The starting design is a 93-residue minibinder that lays its second and third helices against a largely helical face of the phage gp6-like head-tail connector protein from the Bacillus cereus group.

Target sequence: MSEMLEQVKGYLRIDGSEDDMNLTLLLDSAKEYFLNAGVPEKEKSALYRLSVMIYVALQYDPDSYRKLERSLQSNIIQMKYEGEAS

Starting design: SKKEKEKEKEKQKEKLKFKEGYLAAKKIIEEAGDDDEEAKDEAVEVFHQYLLSVLGNPLVSFSESELNSMFSIFQAFVRGDPDDAAVERFVAQ

The predicted pose of the binder on its target:
């Protein structure tokens, strides 16, 4: 998660550091959100990383990214099934 | 090695599948017009389902650069700024 800040900034096309504290809080919020939904942190999982970026995008700029709401829910369902199949 | 050659072949197939999703999603918007928000939502869902399929293939492992390329292309599409050149560069990698 700690290396995700630069990836999220690239994903959101943010060039400065003015929002770094807010983005860090959103990354932490994403981790808690997924844990509460039954999805443990998996920084090596491409699906988990994509889901974190989607979550942060939805919180940071909901007008631009609201189309991803259904994608996020689909990702959560998929990750929960993978964890339960263990 | 023979195992590495087969992994590269599967990865290229998945890159082409990603491009297929991009093109299918773009076609939905092109046929419906820029003012059709329901079509834009459908297009994002279509592209996302292709992305899920590509990322979910256990036989393929993408590098960090490849993952970042796919995420960036998907994000640009969602913002309404599709980038054909980025898709072509990604497939050519």
């Amino acid at each position: 998660m700690s290396e995700m800040l630069e990836q999220v900034k690239g994903y959101l096309r943010i060039d400065g550091s003015e929002d770094d504290m807010n983005l860090t809080l959103l990354l932490d919020s994403a981790k808690e959100y997924f844990l509460n939904a039954g999805v443990p942190e998996k920084e090596k999982s491409a699906l988990y990383r994509l889901s974190v970026m989607i979550y942060v995008a939805l919180q940071y700029d909901p007008d631009s990214y609201r189309k991803l709401e259904r994608s996020l829910q689909s990702n959560i369902i998929q990750m929960k099934y993978e964890g339960e199949a263990s | 090695s023979k195992k590495e050659k087969e992994k590269e072949k599967e990865k290229q197939k998945e890159k082409l599948k990603f491009k297929e999703g991009y093109l299918a999603a773009k076609k939905i918007i092109e046929e419906a017009g820029d003012d059709d928000e329901e079509a834009k939502d459908e297009a994002v869902e279509v592209f996302h389902q292709y992305l899920l399929s590509v990322l979910g293939n256990p036989l393929v492992s993408f590098s960090e650069s490849e993952l970042n390329s796919m995420f960036s292309i998907f994000q640009a599409f969602v913002r309404g700024d599709p980038d054909d050149a980025a898709v072509e560069r990604f497939v050519a990698q």

All structures and effects described here are predictions from a structural model, and none has been verified by experiment.

From helix 2, the binder's Val44, Leu51, Leu52 and Leu55 rest against the target, while its His48 makes hydrogen bonds. From helix 3, Leu67, Phe71, Phe74 and Val78 supply nonpolar contacts and Gln75 adds polar ones. Both helices also form salt bridges. Each mutant carries one replacement in the binder and is compared with the template, meaning the best design so far.

True or false: relative to the starting design, N68S would favor binding to the target. False; predicted binding is about the same, and the template stays. Asn68, on binder helix 3, only grazes the target's Gln7 and Arg49, and the shorter serine makes no lasting contact, so there is probably little to lose. The binder's Lys40 also leaves target Lys67, at no evident cost.

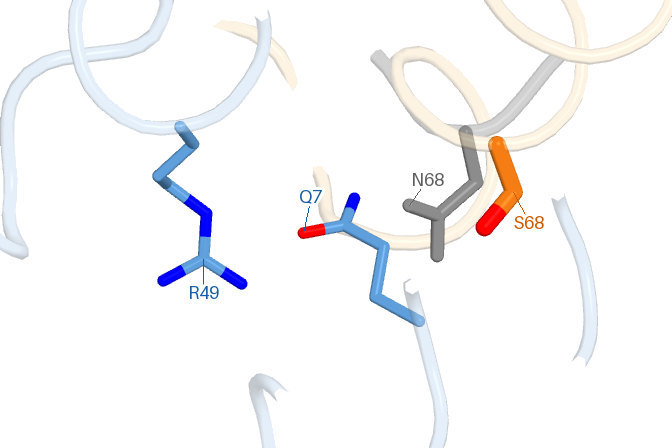
N68S near target Gln7 and Arg49, with the old side chain in gray, the new one in orange and target residues in blue. Throughout, dashed lines are the polar contacts of just the one model drawn; the text goes by what most predictions agree on, which may be fewer bonds.

Does F71D undermine what the template already does well against the target? Yes, it severely undermines predicted binding. Phe71, on binder helix 3, nestles among the target's Tyr11, Leu50 and Met53. With aspartate, the model cannot place the binder reliably, plausibly because a small charged group now faces a greasy surface.

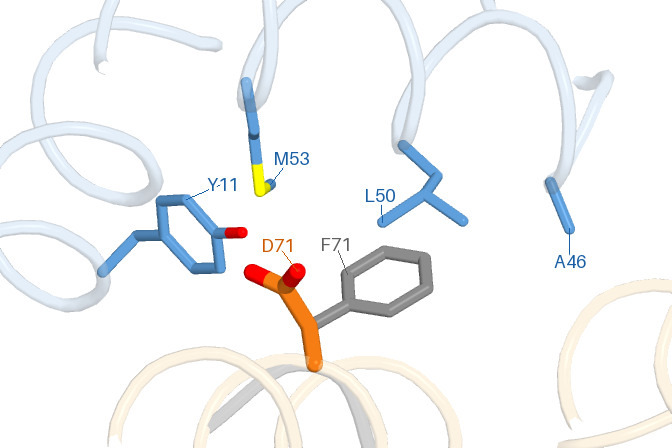
F71D laid onto the template's pose, with target Tyr11, Ala46, Leu50 and Met53.

Does H48S confer improved recognition of the target? No, predicted recognition worsens. His48, on binder helix 2, lies against target Ser71 and hydrogen-bonds to both it and Asn75. The mutant's placement is uncertain. Serine can form hydrogen bonds too, but may be too short to reach these partners.

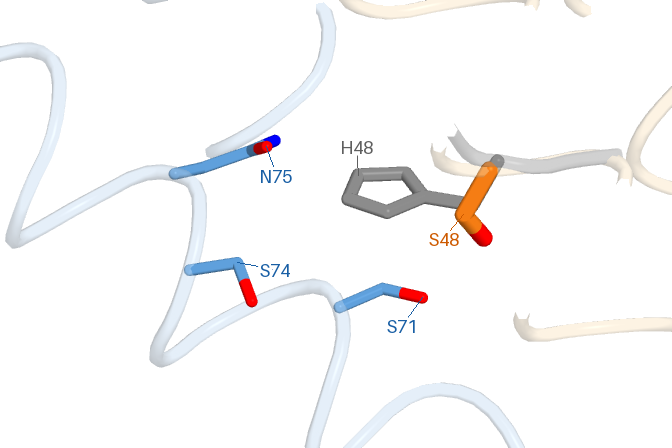
H48S laid onto the template's pose, with target Ser71, Ser74 and Asn75.

True or false: L51T would favor binding over the template. False; it is expected to disfavor binding strongly. Leu51, on binder helix 2, meets the target's Leu50, and the mutant has no dependable docked position. Threonine is shorter, partly polar and less suited to a helix, any of which could spoil this nonpolar pairing.

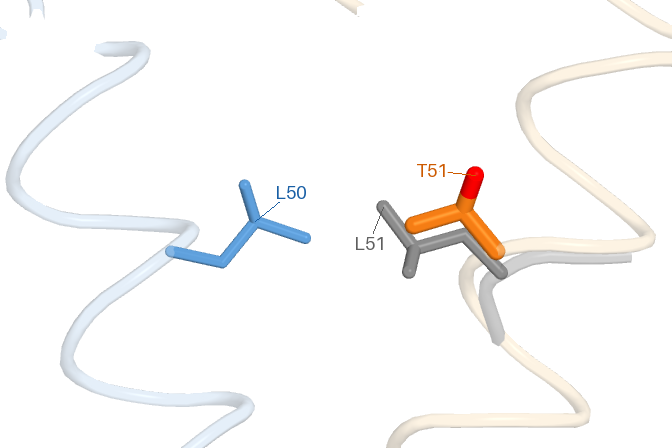
L51T beside target Leu50.

Does V44R undermine the template's hold on the target? Yes, the modelled hold is far weaker. Val44, on binder helix 2, sits against target Lys67, whose side chain has a nonpolar stem and a positive tip. Arginine yields no trustworthy arrangement, perhaps because it brings both bulk and a like charge.

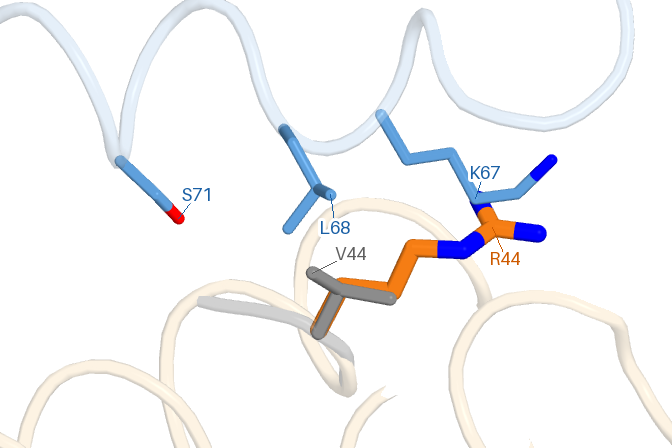
V44R laid onto the template's pose, with target Lys67, Leu68 and Ser71.

Does L51G confer improved recognition? No, computed recognition worsens. Glycine removes the side chain that meets target Leu50, and the binder's position becomes doubtful. The setback is smaller than with threonine, so lost size alone seems not to explain both results, and the contacts leave the difference open.

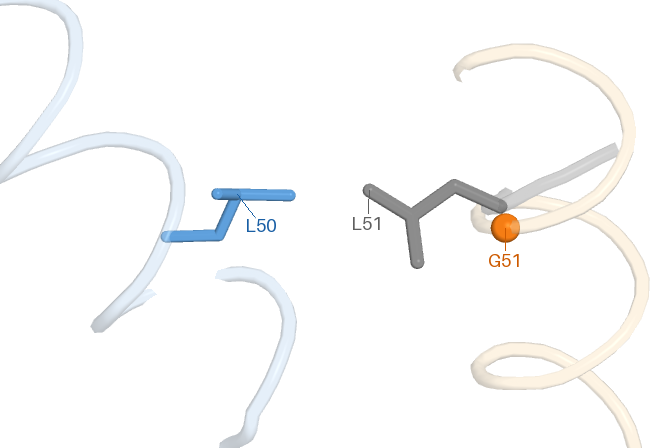
L51G beside target Leu50.

True or false: relative to the template, F71V would favor binding. False; predicted binding falls sharply. Valine keeps this binder position nonpolar, yet no convincing complex emerges. Greasiness alone appears insufficient, as valine probably cannot span the target's Tyr11, Leu50 and Met53 the way the ring does.

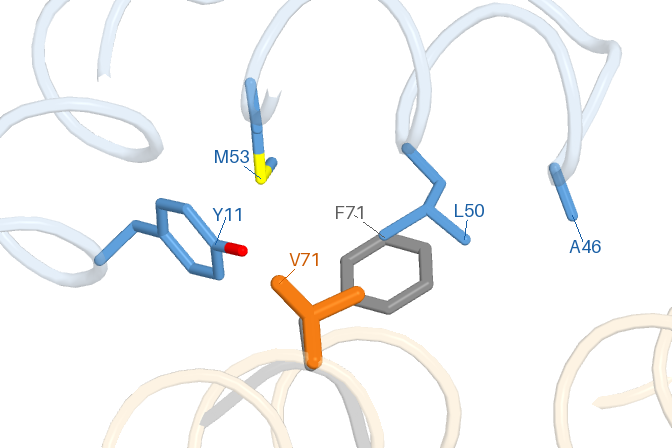
F71V laid onto the template's pose, with target Tyr11, Ala46, Leu50 and Met53.

Does L67F undermine what the template does well? Yes, and the predicted loss is large. Leu67, on binder helix 3, rests on the target's small Ala46. With phenylalanine the binder finds no clear seat, which suggests that the helices approach too closely here for a rigid ring.

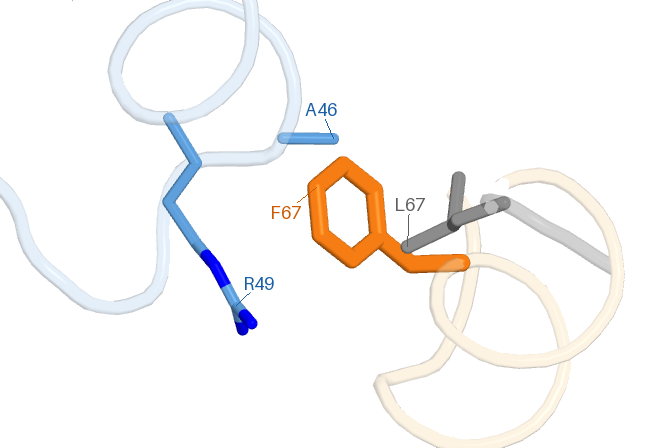
L67F near target Ala46 and Arg49.

Does E64K improve recognition of the target? No, modelled recognition is far worse. Glu64, on binder helix 3, forms a salt bridge with target Arg49 and a hydrogen bond with target Gln7. The mutant cannot be placed with confidence; reversing the charge likely turns attraction to the arginine into repulsion.

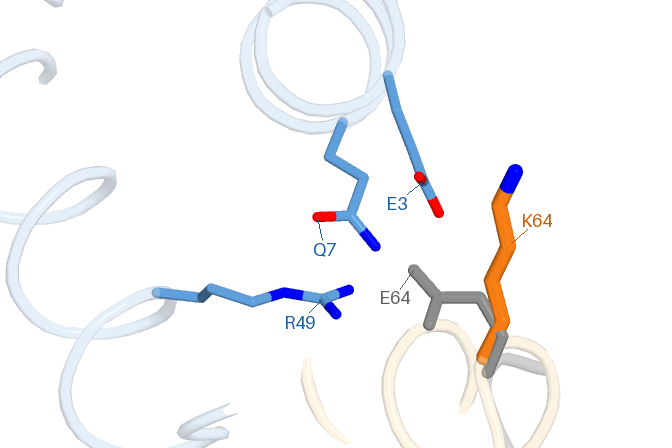
E64K near target Glu3, Gln7 and Arg49.

True or false: H48L would favor binding to the target. False; it is predicted to disfavor binding greatly. Leucine has roughly the bulk of histidine but cannot hydrogen-bond to the target's Ser71 and Asn75, and the docking becomes unreliable. Taken with the serine mutant, this suggests a need for both reach and polarity.

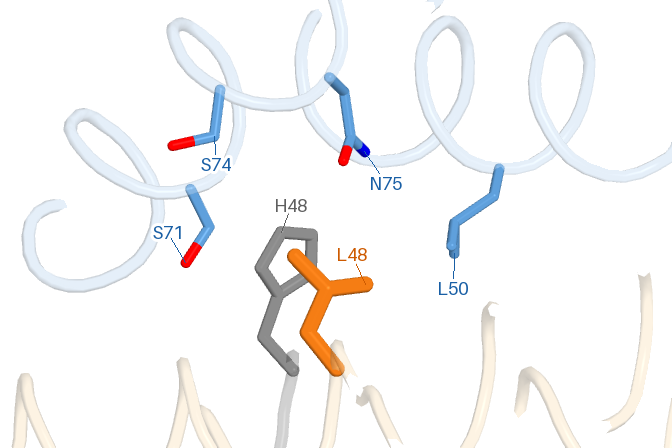
H48L near target Leu50, Ser71, Ser74 and Asn75.

Does F71Y undermine the template's fit? Yes, the computed fit is far poorer. Tyrosine adds only a hydroxyl to the ring that lies among target Tyr11, Leu50 and Met53, yet the binder loses its well-defined position. The pocket may offer that hydroxyl neither room nor a partner.

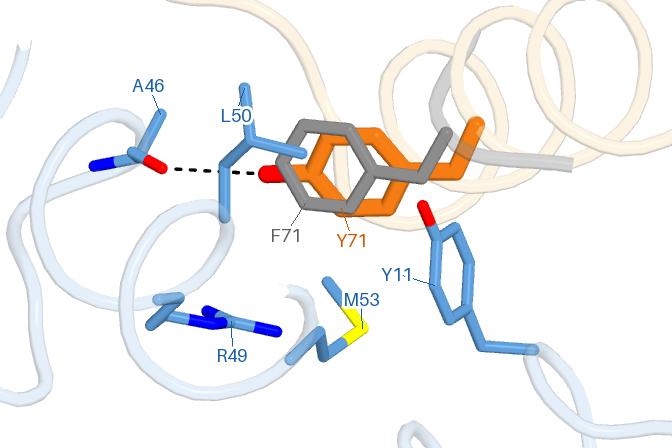
F71Y among target Tyr11, Ala46, Arg49, Leu50 and Met53.

Does F71R confer improved recognition? No, predicted recognition worsens greatly. Arginine is long, but it would carry a charge into the nonpolar patch that phenylalanine covers, and no reliable complex results. Since aspartate also fares badly, the patch seems to reject charge of either sign.

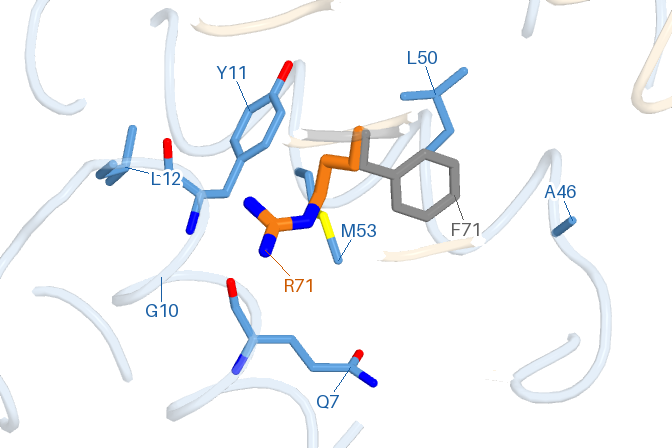
F71R laid onto the template's pose, with target residues including Tyr11, Leu12, Leu50 and Met53.

True or false: relative to the template, L52V would favor binding. True; predicted binding is far better, and this mutant becomes the template. On binder helix 2, valine touches target Leu47 just as leucine does, while the binder's Glu37 loses its salt bridge to target Lys67. A shorter side chain might let the helix settle more comfortably, but the contacts do not explain so large a gain.

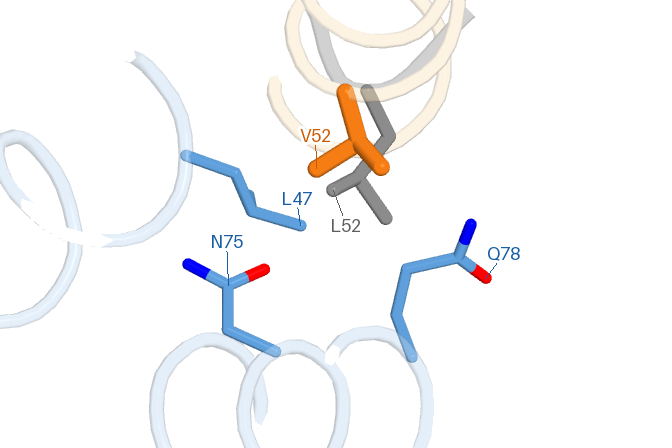
L52V near target Leu47, Asn75 and Gln78.

Does E45F undermine what the new template does well? No, it builds on it with better predicted binding, and is carried forward. Glu45, on binder helix 2, forms a salt bridge with target Arg70, whereas phenylalanine lies across the target's Arg70, Ser71 and Ser74. The binder's Glu42 takes over the bridge, though its Leu67 loses touch with target Ala46. The gain may come from covering more surface while the arginine keeps a charged partner.

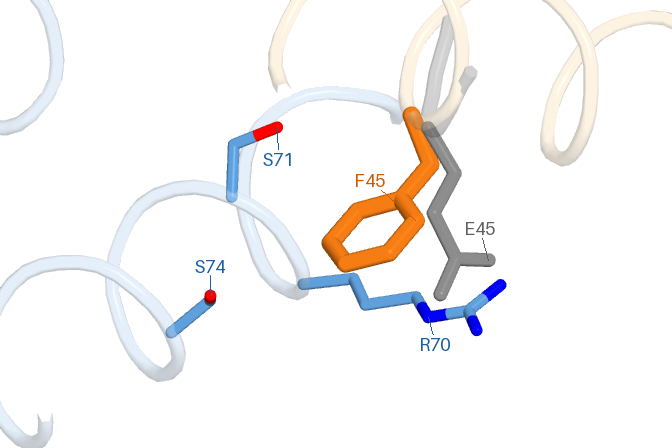
E45F beside target Arg70, Ser71 and Ser74.

Does F45V confer improved recognition of the target? No, modelled recognition drops steeply, so the binder keeps Phe45. Valine only brushes target Arg70 and gives up the ring's contacts with target Ser71 and Ser74. The bridge from binder Glu42 also disappears. The benefit of phenylalanine therefore seems to depend on its breadth and reach.

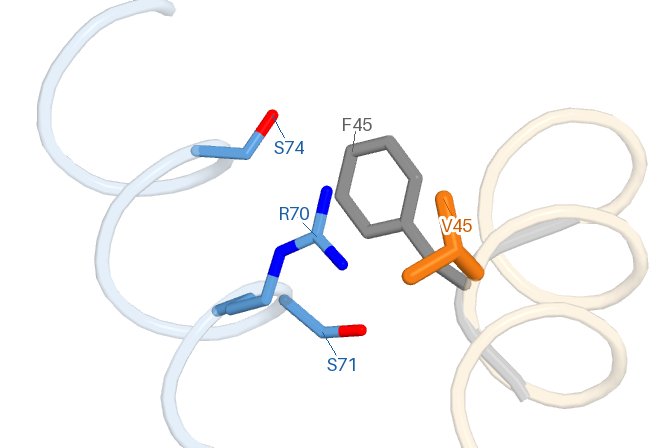
F45V beside target Arg70, Ser71 and Ser74.

True or false: F74V would favor binding over the template. False; it is expected to disfavor binding. Phe74, on binder helix 3, leans on target Leu68, while valine keeps no consistent contact. On helix 2, the binder's His48 loses its hydrogen bond to target Ser71 and its Leu55 parts from target Leu50, so the ring may help seat both helices.

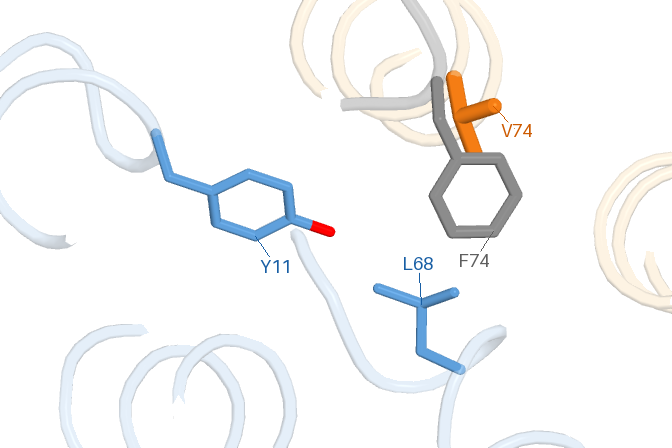
F74V near target Tyr11 and Leu68.

Does K40R undermine the template's hold? No, it keeps pace in the predictions, and the template is unchanged. At this position on binder helix 2, lysine and arginine both lie against target Lys67, although arginine brings its positive charge close to the target's. Their similar hydrocarbon stems probably do the same job.

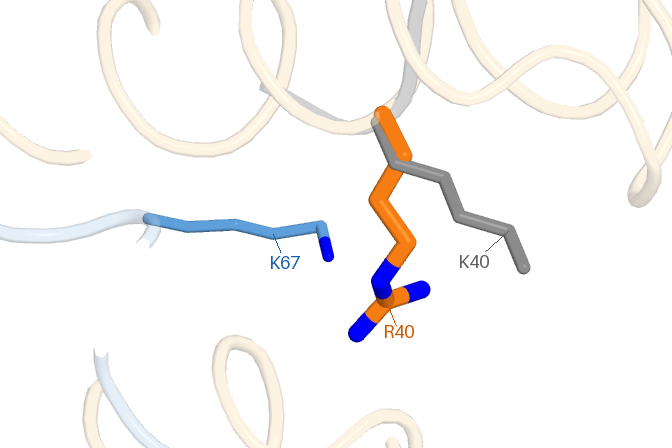
K40R beside target Lys67.

Does Q75F confer improved recognition? Yes, predicted recognition improves, and the mutant becomes the template. Gln75, on binder helix 3, hydrogen-bonds to the target's Arg13, Tyr65 and the backbone of Tyr11. Phenylalanine gives up those bonds and settles among target Tyr11, Leu12, Met53, Ile54, Tyr65 and Leu68. Filling this largely nonpolar hollow appears to outweigh the lost polar contacts.

Other binder residues adjust too. Leu67 regains target Ala46, Asn68 moves its hydrogen bond from target Gln7 to Tyr11, and Arg79 loses its links to target Asp61 and Ser64.

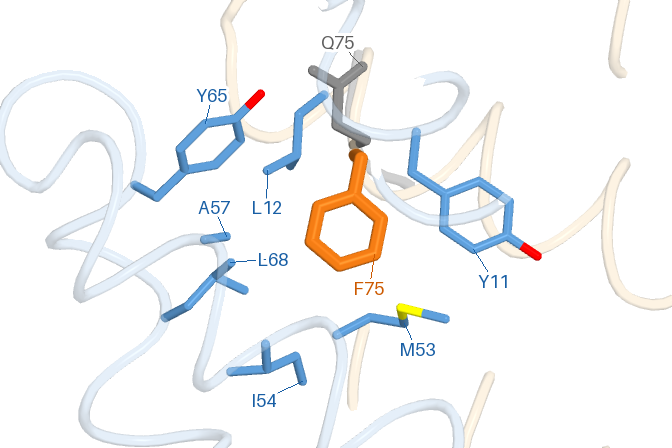
Q75F among target Tyr11, Leu12, Met53, Ile54, Ala57, Tyr65 and Leu68.

True or false: relative to the template, F75W would favor binding. False; computed binding is essentially unaffected, and the binder keeps Phe75. Tryptophan meets the same target residues and also reaches Ala57. Elsewhere contacts come and go: binder Phe71 gains target Ala46 and Met53, for example, while binder Asn68 no longer rests against target Tyr11. The hollow seems to accept the larger ring without rewarding it.

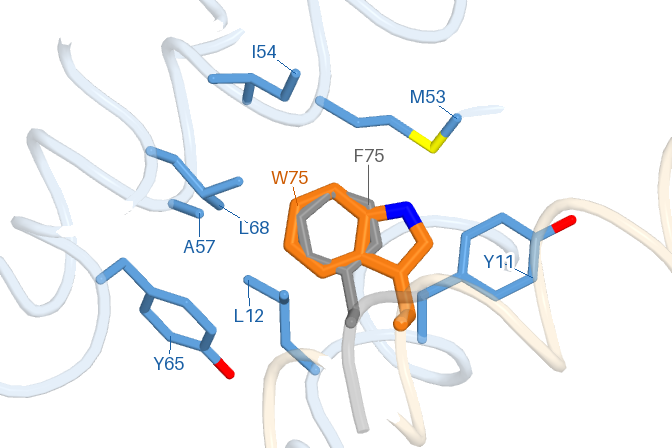
F75W among target Tyr11, Leu12, Met53, Ile54, Ala57, Tyr65 and Leu68.

The best design overall carries L52V, E45F and Q75F. It is predicted to bind far better than the starting design, and its interface is modelled with confidence.

Final design: SKKEKEKEKEKQKEKLKFKEGYLAAKKIIEEAGDDDEEAKDEAVFVFHQYLVSVLGNPLVSFSESELNSMFSIFFAFVRGDPDDAAVERFVAQ

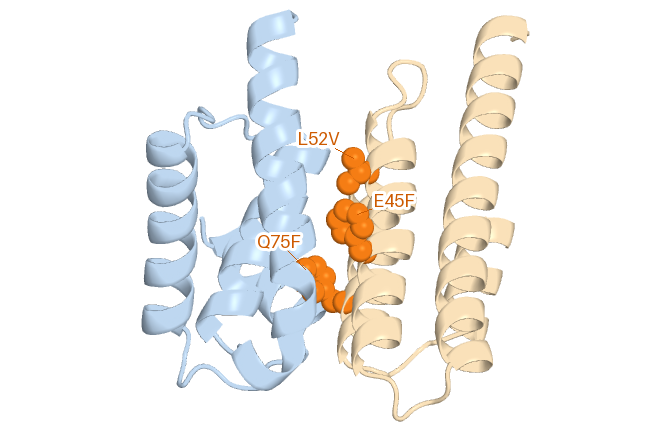
The whole final complex, with the target in pale blue, the binder in pale orange and the side chains that differ from the start as orange spheres.

Against this target, the predictions favor a nonpolar core built around aromatic rings on binder helix 3. Position 71 needs phenylalanine against target Tyr11 and Leu50, with the smaller, charged and hydroxyl-bearing alternatives tried all faring far worse. Binder position 75 takes phenylalanine or tryptophan in the neighboring hollow, and position 74 prefers phenylalanine to valine against target Leu68. On binder helix 2, the favored choices are phenylalanine at 45 across target Arg70, leucine at 51 against target Leu50, and the compact valine at 52 against target Leu47.

Around that core, the predictions favor keeping the binder's His48 for target Ser71 and Asn75, and its Glu64 for target Arg49, while binder positions 40 and 68 tolerate the mild replacements tried. They argue against a positive charge at binder position 44 or 64, a bulky ring at 67, and shortening the side chains at 45, 48, 51, 71 or 74.